# Mutations in a nanobody designed against GhoS

The target is GhoS, the endoribonuclease antitoxin of a type V toxin-antitoxin system from Enterobacterales.

Target sequence: MSDHDLKRYIVTLSYSDESLGDLQSLNSVMVSGGYTTTLHDDEGHSHELGTNSFGIISALEQHEIAEHAAGLADVALHRKAEVKISTLSEFLQAKP

Starting nanobody, numbered sequentially along the chain: QVQLVETGGGLVQPGGSLRLSCTASGFTDSSSFMHWVRQAPGKGLEWLSGISGNSGVTFYADSVKGRFTISRDNAKNTLYLQMNSLQPDDTAVYFCAKVGSGESGYPSLYWGQGTQVTVSS

A model of the two together, with the target as the first chain:
């Protein structure tokens, strides 16, 4: 494992009693923390990641990305959210 | 018992600087991610900055980028926020937060009591 290798991570958050205000707050806070709502694949195509999914390019390990996102989500939602991390490839393969 | 204690707040003139400290104790993972968050009077929480446990990777909200610097000293279990070019709208209670032990996929976040920063002429 190398700290110099950049990885494309997708963070997907799951939480109860979702409201429009929660969705808007989460989007705002995650973007302020350096996440995006789109990522490009290896062929250069841009993908919208969808509701509650956010992208980041980072050399951090997966558990560190989860810790970063957990802090942002707690600020946005005021409640605990499950944090799922995948690579862009894994995320795109799981889409119908 | 885990504890986070913020210090270094106070009254400062516009354009001034302050350095906040947050000392962590009782955590089993001293290398977990840490965050700074603030709450201005009558407003919600605003995430400001985060730093990974290895001290190599930092993150900043656009509102403070270039003015605030996050750092940590793992030997002292202390997180810092250097705040420069302070303006009245930076007036807030400043909290630190640290990831602790938790269920898989549900990181636990612990919060300090906060320290007041007031920017006023």
């Amino acid at each position: 494992m190398s700290d110099h290798d950049l990885k494309r991570y997708i963070v997907t958050l799951s939480y109860s009693d979702e409201s429009l205000g929660d969705l808007q707050s989460l989007n705002s806070v995650m973007v302020s923390g350096g996440y995006t709502t789109t990522l490009h694949d290896d062929e250069g195509h841009s993908h919208e990641l969808g509701t509650n999914s956010f992208g980041i390019i980072s050399a951090l390990e997966q558990h560190e990305i989860a810790e970063h996102a957990a802090g942002l989500a707690d600020v946005a939602l005021h409640r605990k959210a499950e944090v799922k991390i995948s690579t862009l490839s894994e995320f795109l393969q799981a889409k119908p | 018992q885990v504890q986070l204690v913020e210090t270094g707040g106070g009254l400062v003139q516009p354009g001034g600087s302050l350095r906040l400290s947050c000392t962590a104790s009782g955590f089993t993972d001293s290398s977990s991610f840490m965050h700074w968050v603030r709450q201005a009077p009558g407003k919600g929480l605003e995430w400001l900055s985060g730093i990974s446990g290895n001290s190599g990777v930092t993150f900043y909200a656009d509102s403070v980028k270039g003015r605030f610097t996050i750092s940590r000293d793992n030997a002292k279990n202390t997180l810092y926020l250097q705040m420069n070019s302070l303006q009245p709208d930076d007036t807030a209670v400043y909290f630190c937060a640290k990831v602790g032990s938790g269920e898989s996929g549900y990181p636990s976040l612990y919060w300090g009591q906060g320290t007041q920063v007031t920017v006023s002429s």

Every structure and outcome here reflects a computer model's prediction, not a laboratory measurement.

Suppose Y106R is introduced into the starting binder, our first reference. What happens to its binding? It is predicted to weaken. In the binder's CDR3 loop, Tyr106 lies against target Lys80, Ala81 and Glu82, whereas arginine only grazes Glu82. Binder His35 also loses its hydrogen bond to the backbone of target Glu67. An opposite charge near Glu82 apparently cannot replace the lost packing, and the reference stays.

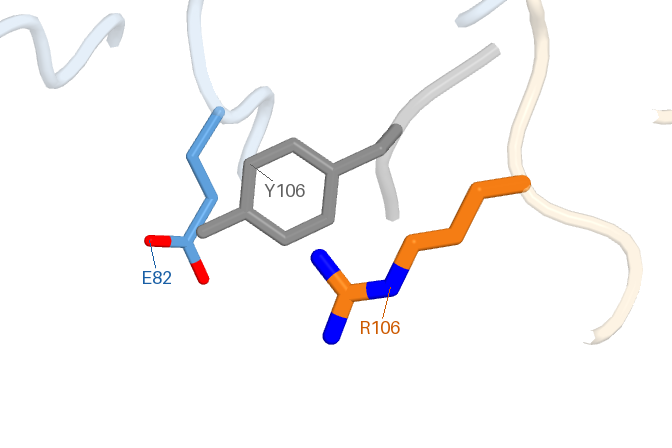
Y106R near target Glu82, with the old binder laid onto the new pose, the old side chain in gray, the new in orange and the target in blue. These views use one predicted model apiece and draw its polar contacts as dashes; a bond that most other predictions lack is treated as absent in the text.

Compared with the reference, does the F33H design bind better? No, predicted binding declines sharply. Phe33, in CDR1, rests on target helix residues Glu67 and His68 and makes a backbone hydrogen bond to Glu67. With histidine, the binder cannot be placed reliably. The smaller, more polar ring may cover this surface poorly, and Phe33 remains.

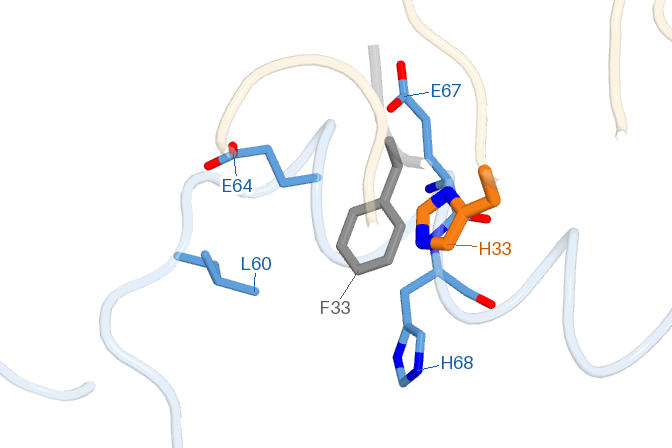
F33H beside target Leu60, Glu64, Glu67 and His68.

How do S52D and Y106L together affect the favorability of binding? The computed favorability drops steeply, and neither is kept. Ser52, in CDR2, brushes target Leu60 and Glu64, while binder Tyr106 covers target Lys80 through Glu82. The double mutant yields no dependable complex. Aspartate may be repelled by Glu64, but this design cannot separate the two mutations.

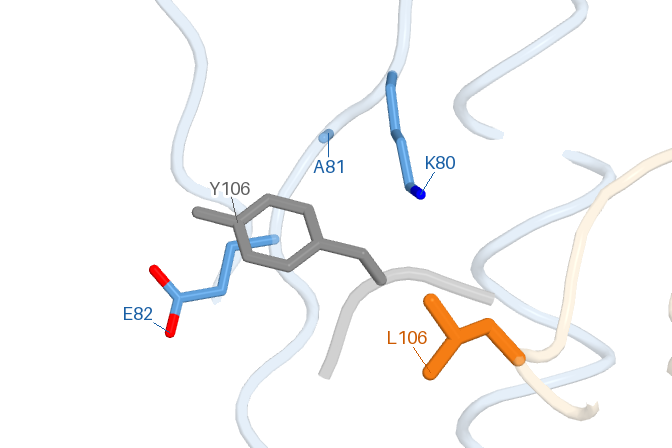
Y106L laid onto the earlier pose, with target Lys80, Ala81 and Glu82.

What is the expected outcome of V57G with G102D? Probably improved binding, so this design becomes the reference. Glycine gives up most of binder Val57's contact with target Leu60. In CDR3, Gly102 has no steady partner, but Asp102 forms a salt bridge with target Lys80. Binder Pro107 gains a backbone hydrogen bond to that lysine, although the His35 hydrogen bond and some packing on target Ala70 and Glu82 disappear. The charge pair is a plausible cause, but neither mutation is tested alone.

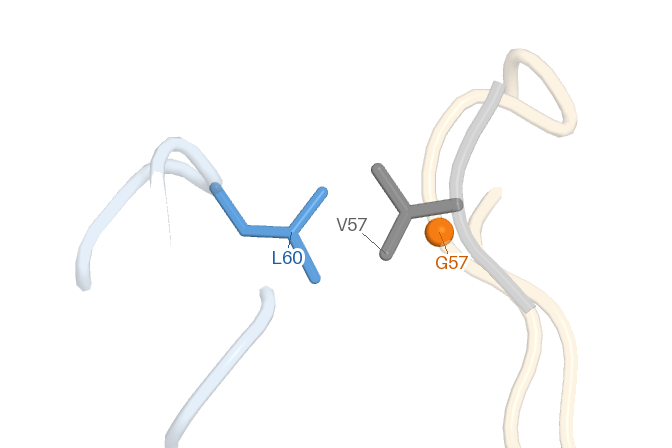
V57G next to target Leu60.

Does P107E help or hurt binding? It is predicted to hurt badly, and Pro107 stays. The binder's proline has a backbone hydrogen bond to target Lys80, while the glutamate design finds no convincing position on the target. Even near a lysine, a carboxylate may be costly to bury here.

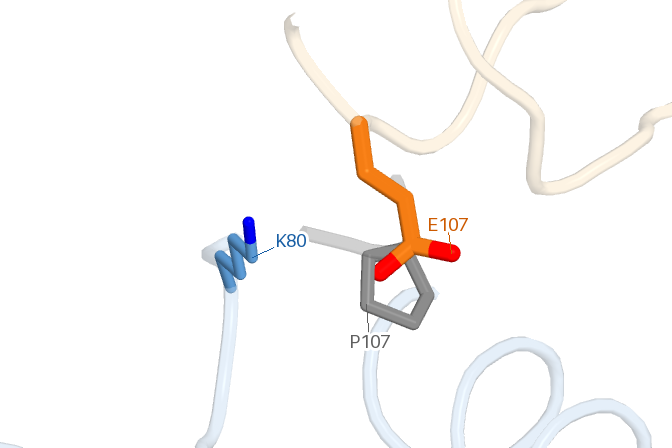
P107E laid onto the earlier pose, with target Lys80.

Could G57N give the binder a tighter hold? No, the modelled hold is much looser, so Gly57 is retained. Asparagine settles against target Leu60, which glycine hardly reaches, so the contacts do not explain the loss. Touching more of the target does not necessarily make a better design.

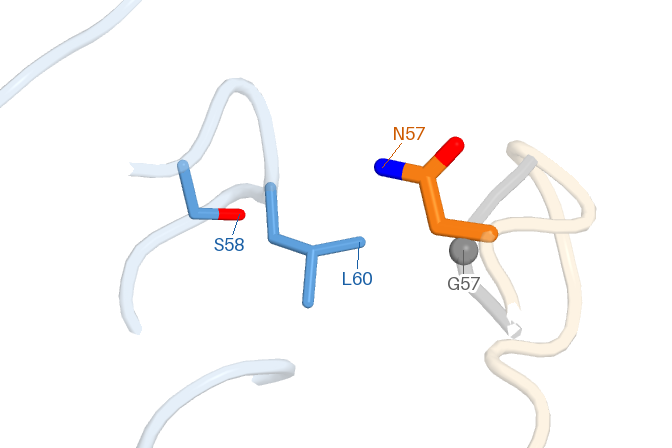
G57N with target Ser58 and Leu60.

Suppose the binder receives P107Y. What happens to its binding? It is expected to improve, and this design becomes the reference. In place of proline's backbone bond to target Lys80, Tyr107 packs against Ala66, Glu67 and Ala70 on the target helix and Val83 on a strand. Binder His35 regains its hydrogen bond, and binder Phe33 and Phe59 reach target Glu64 and Ile56 respectively, although the Asp102 salt bridge is lost. The large ring probably suits this mostly nonpolar patch, which would also explain why glutamate fares poorly.

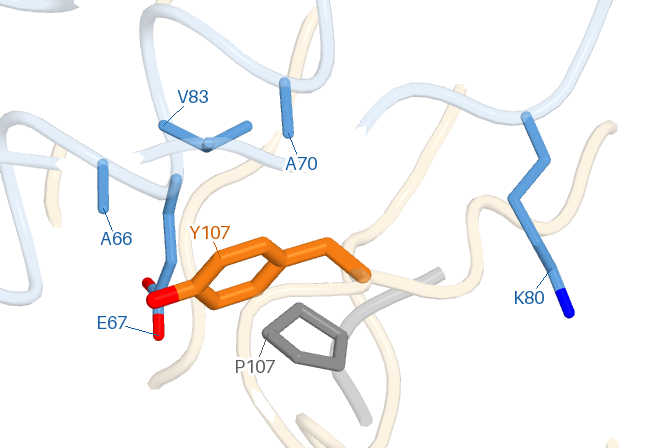
P107Y among target Ala66, Glu67, Ala70, Lys80 and Val83.

Set against this reference, does the F33I design bind better? No, computed binding falls a long way, and the mutation is dropped. Binder Phe33 now spans target Glu64, Glu67 and His68, but with isoleucine no trustworthy arrangement emerges. Being hydrophobic is apparently not enough, and isoleucine's branch next to the backbone may fit badly.

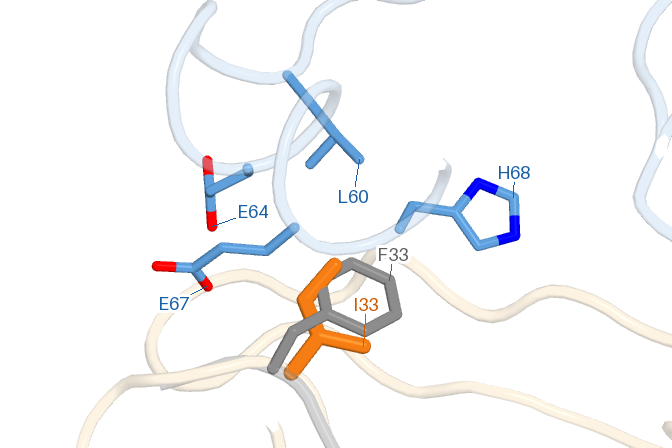
F33I near target Leu60, Glu64, Glu67 and His68.

How does F33M affect the favorability of binding? In the prediction it hardly changes, so the reference stands. Methionine keeps the backbone bond to target Glu67 and the packing on Glu67 and His68, though not on Glu64. Binder Asn54 and Ser55 gain hydrogen bonds to target His63 and Glu64, while binder Phe59 leaves target Ile56. A flexible, unbranched nonpolar chain seems able to stand in for the ring.

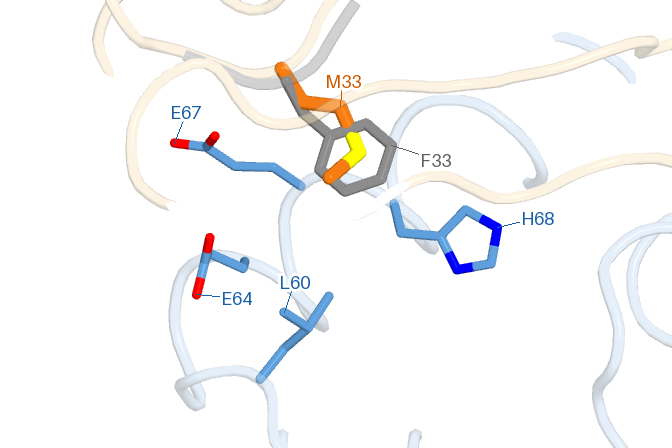
F33M beside target Leu60, Glu64, Glu67 and His68.

What outcome should we expect from S55K? Probably unchanged binding, and it is not carried forward. Ser55, in CDR2, has no lasting target contact, and lysine only skims target Leu60 and Glu64, forming no salt bridge. Binder Ser52 gains packing on Leu60, while binder Phe33 and Phe59 lose some of theirs. Position 55 may be too peripheral for the charge to matter.

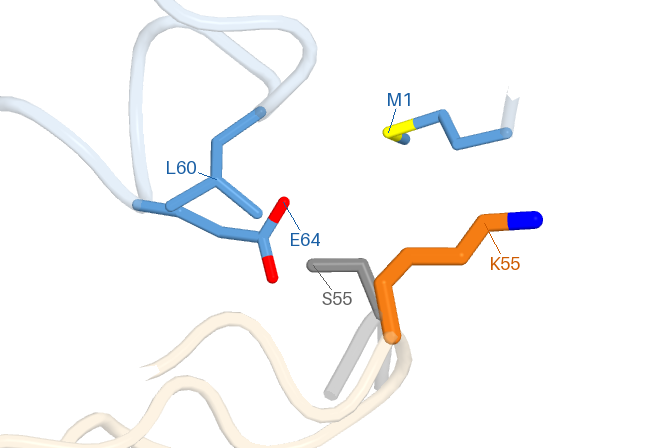
S55K with target Met1, Leu60 and Glu64.

Does combining F33H and S52K help or hurt? It hurts predicted binding severely, and both are discarded. In the reference, binder Phe33 sits on the target helix and binder Ser52 lightly touches target Leu60 and Glu64. The mutant's placement is too uncertain to read contacts from. F33H is damaging alone in the starting design, so we learn little about the lysine.

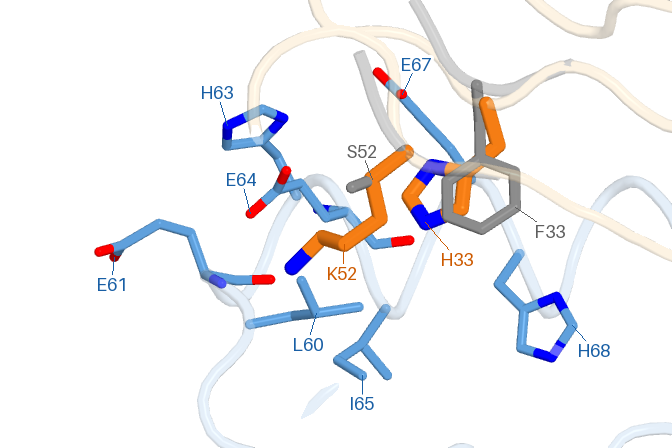
F33H and S52K laid onto the earlier pose, with target residues including Leu60, Glu64, Glu67 and His68.

Could F33Y, H35W and Y106V together tighten the hold? No, the predicted hold is looser, and the reference is unchanged. Binder Tyr33 stays on target Glu67 and His68 and adds a hydrogen bond to His68. Binder Trp35 still meets target Gly71 but loses histidine's contacts with Glu67 and His68. In CDR3, Val106 loses touch with target Lys80 through Glu82, Gly105 loses its backbone bond to target Val83, and Tyr107 trades some helix packing for a hydrogen bond to Glu67. The new bonds seem not to offset the losses, though no single mutation can be blamed.

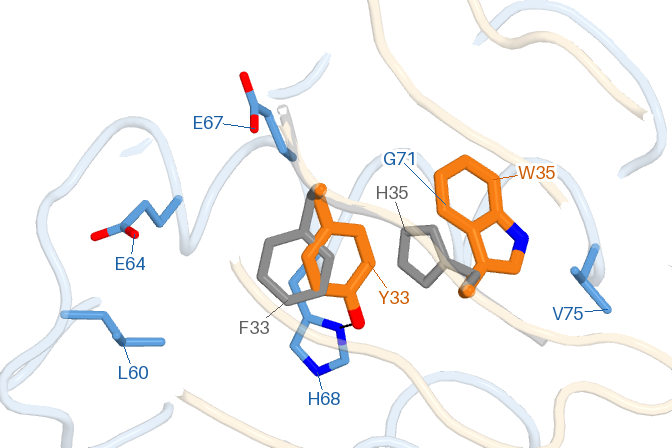
F33Y and H35W with target Leu60, Glu64, Glu67, His68, Gly71 and Val75.

Suppose F33R and G105I are introduced together. What happens to binding? It is expected to weaken greatly, so neither is kept. The reference has binder Phe33 on the helix and binder Gly105 bonded backbone to backbone with target Val83, whereas the mutant gives no reliable complex. Arginine may be too polar despite the nearby glutamates, isoleucine may crowd the backbone pairing, or both.

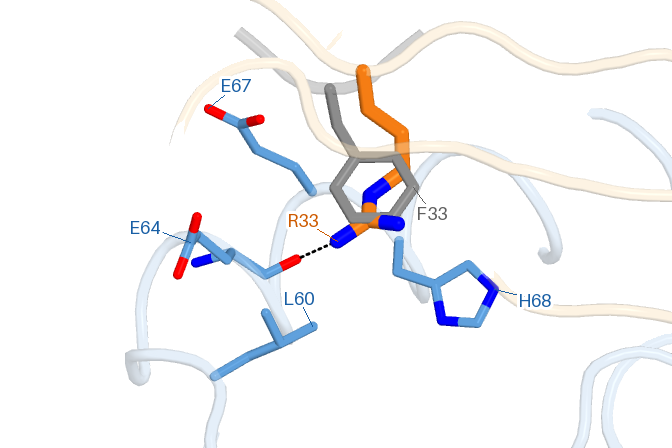
F33R near target Leu60, Glu64, Glu67 and His68.

Compared with the reference, does a design with D29F, S101R and Y106L bind better? Yes, predicted binding improves, making it the new reference. Neither Phe29 in CDR1 nor Arg101 in CDR3 contacts the target steadily, but replacing Asp29 removes a negative charge close to target Glu67. Binder Leu106 covers target Lys80 through Glu82 as tyrosine does. Binder Ser52, Gly53 and Val99 gain contacts with target Leu60, Glu64 and Ala70 respectively, while Phe33 and framework residues Val37 and Leu45 lose some packing. Relief of repulsion is a reasonable explanation, although the mutations are not separated.

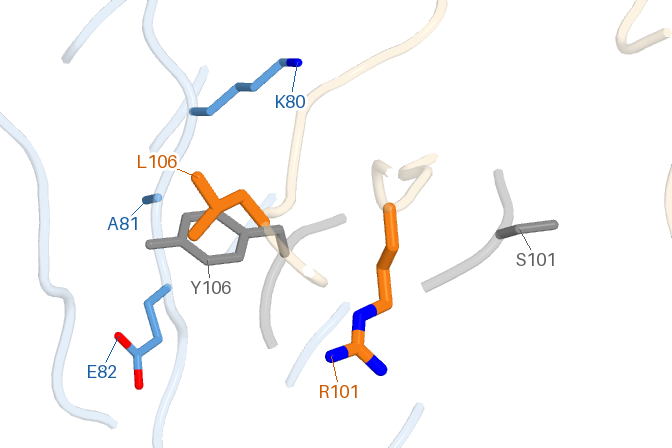
Y106L and S101R with target Lys80, Ala81 and Glu82.

How does F33I affect the favorability of binding in this new background? The computed favorability goes far down, and Phe33 stays. This time isoleucine keeps the contacts with target Glu67 and His68 and even reaches Glu64. However, binder Ser52 and Gly53 lose their new contacts, and binder Tyr107 leaves target Ala66. The branched side chain may disturb how the neighboring loops sit.

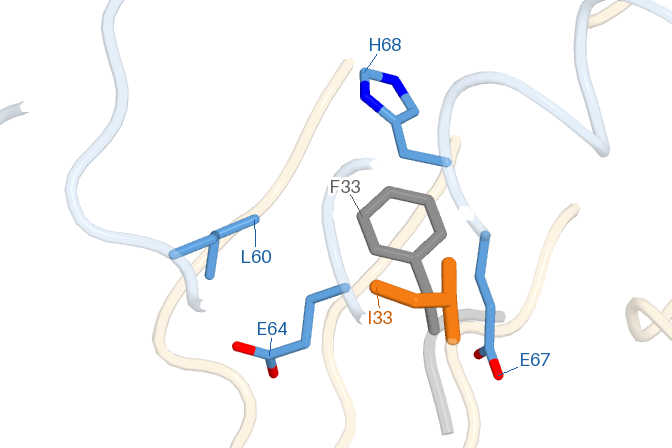
F33I among target Leu60, Glu64, Glu67 and His68.

What is the expected outcome of F59G, V99I and L109G together? Probably diminished binding, so none is carried forward. The glycines remove binder Phe59's packing on target Leu60 and His68, and nearly all of binder Leu109's contact with target Gly71 and Asp74. Binder Ile99 keeps valine's partners, target Glu67 and Ala70, and adds Gly71, and the framework gains contacts too. These gains apparently cannot make up for two missing hydrophobic side chains, though the individual effects are unknown.

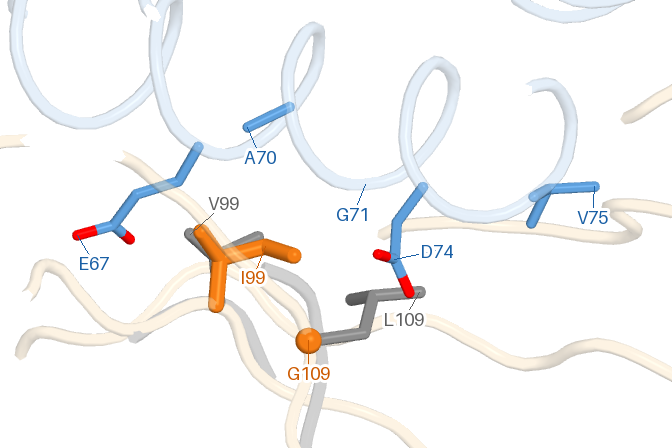
V99I and L109G with target Glu67, Ala70, Gly71, Asp74 and Val75.

The best design overall carries D29F, V57G, S101R, G102D, Y106L and P107Y. Its interface is modelled with confidence, and it is predicted to bind far better than the start.

Its sequence is: QVQLVETGGGLVQPGGSLRLSCTASGFTFSSSFMHWVRQAPGKGLEWLSGISGNSGGTFYADSVKGRFTISRDNAKNTLYLQMNSLQPDDTAVYFCAKVGRDESGLYSLYWGQGTQVTVSS

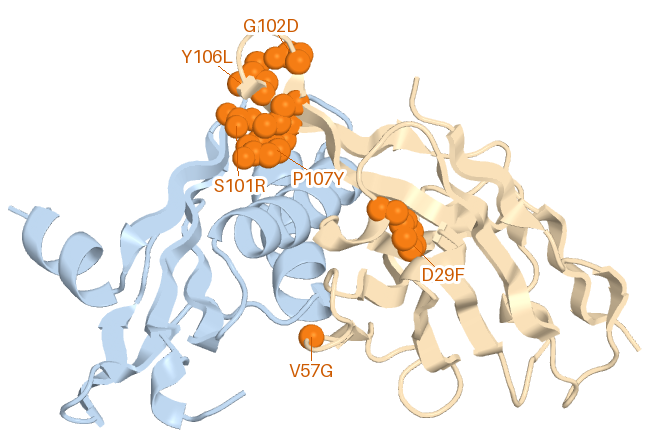
The whole final complex, with the target in pale blue, the binder in pale orange and the side chains that differ from the start as orange spheres.

What, then, does GhoS want from a binder? The predictions favor nonpolar cover along the target helix from Glu64 to Val75, supplied by binder Phe33, Trp47, Phe59, Val99, Tyr107 and Leu109, with His35 bonding to the helix backbone. The clearest evidence is for phenylalanine or methionine at binder position 33 and tyrosine at 107. Beside target Lys80 through Glu82, the favored designs have tyrosine or leucine at 106 and an aspartate at 102 that can pair with the lysine. That aspartate, like the removal of negative charge at 29, is supported only in combination with other mutations.

The predictions disfavor histidine or isoleucine at binder position 33, asparagine at 57, arginine at 106 and glutamate at 107. Less certainly, they argue against charge at 52, bulk at 105 and cutting 59 and 109 back to glycine.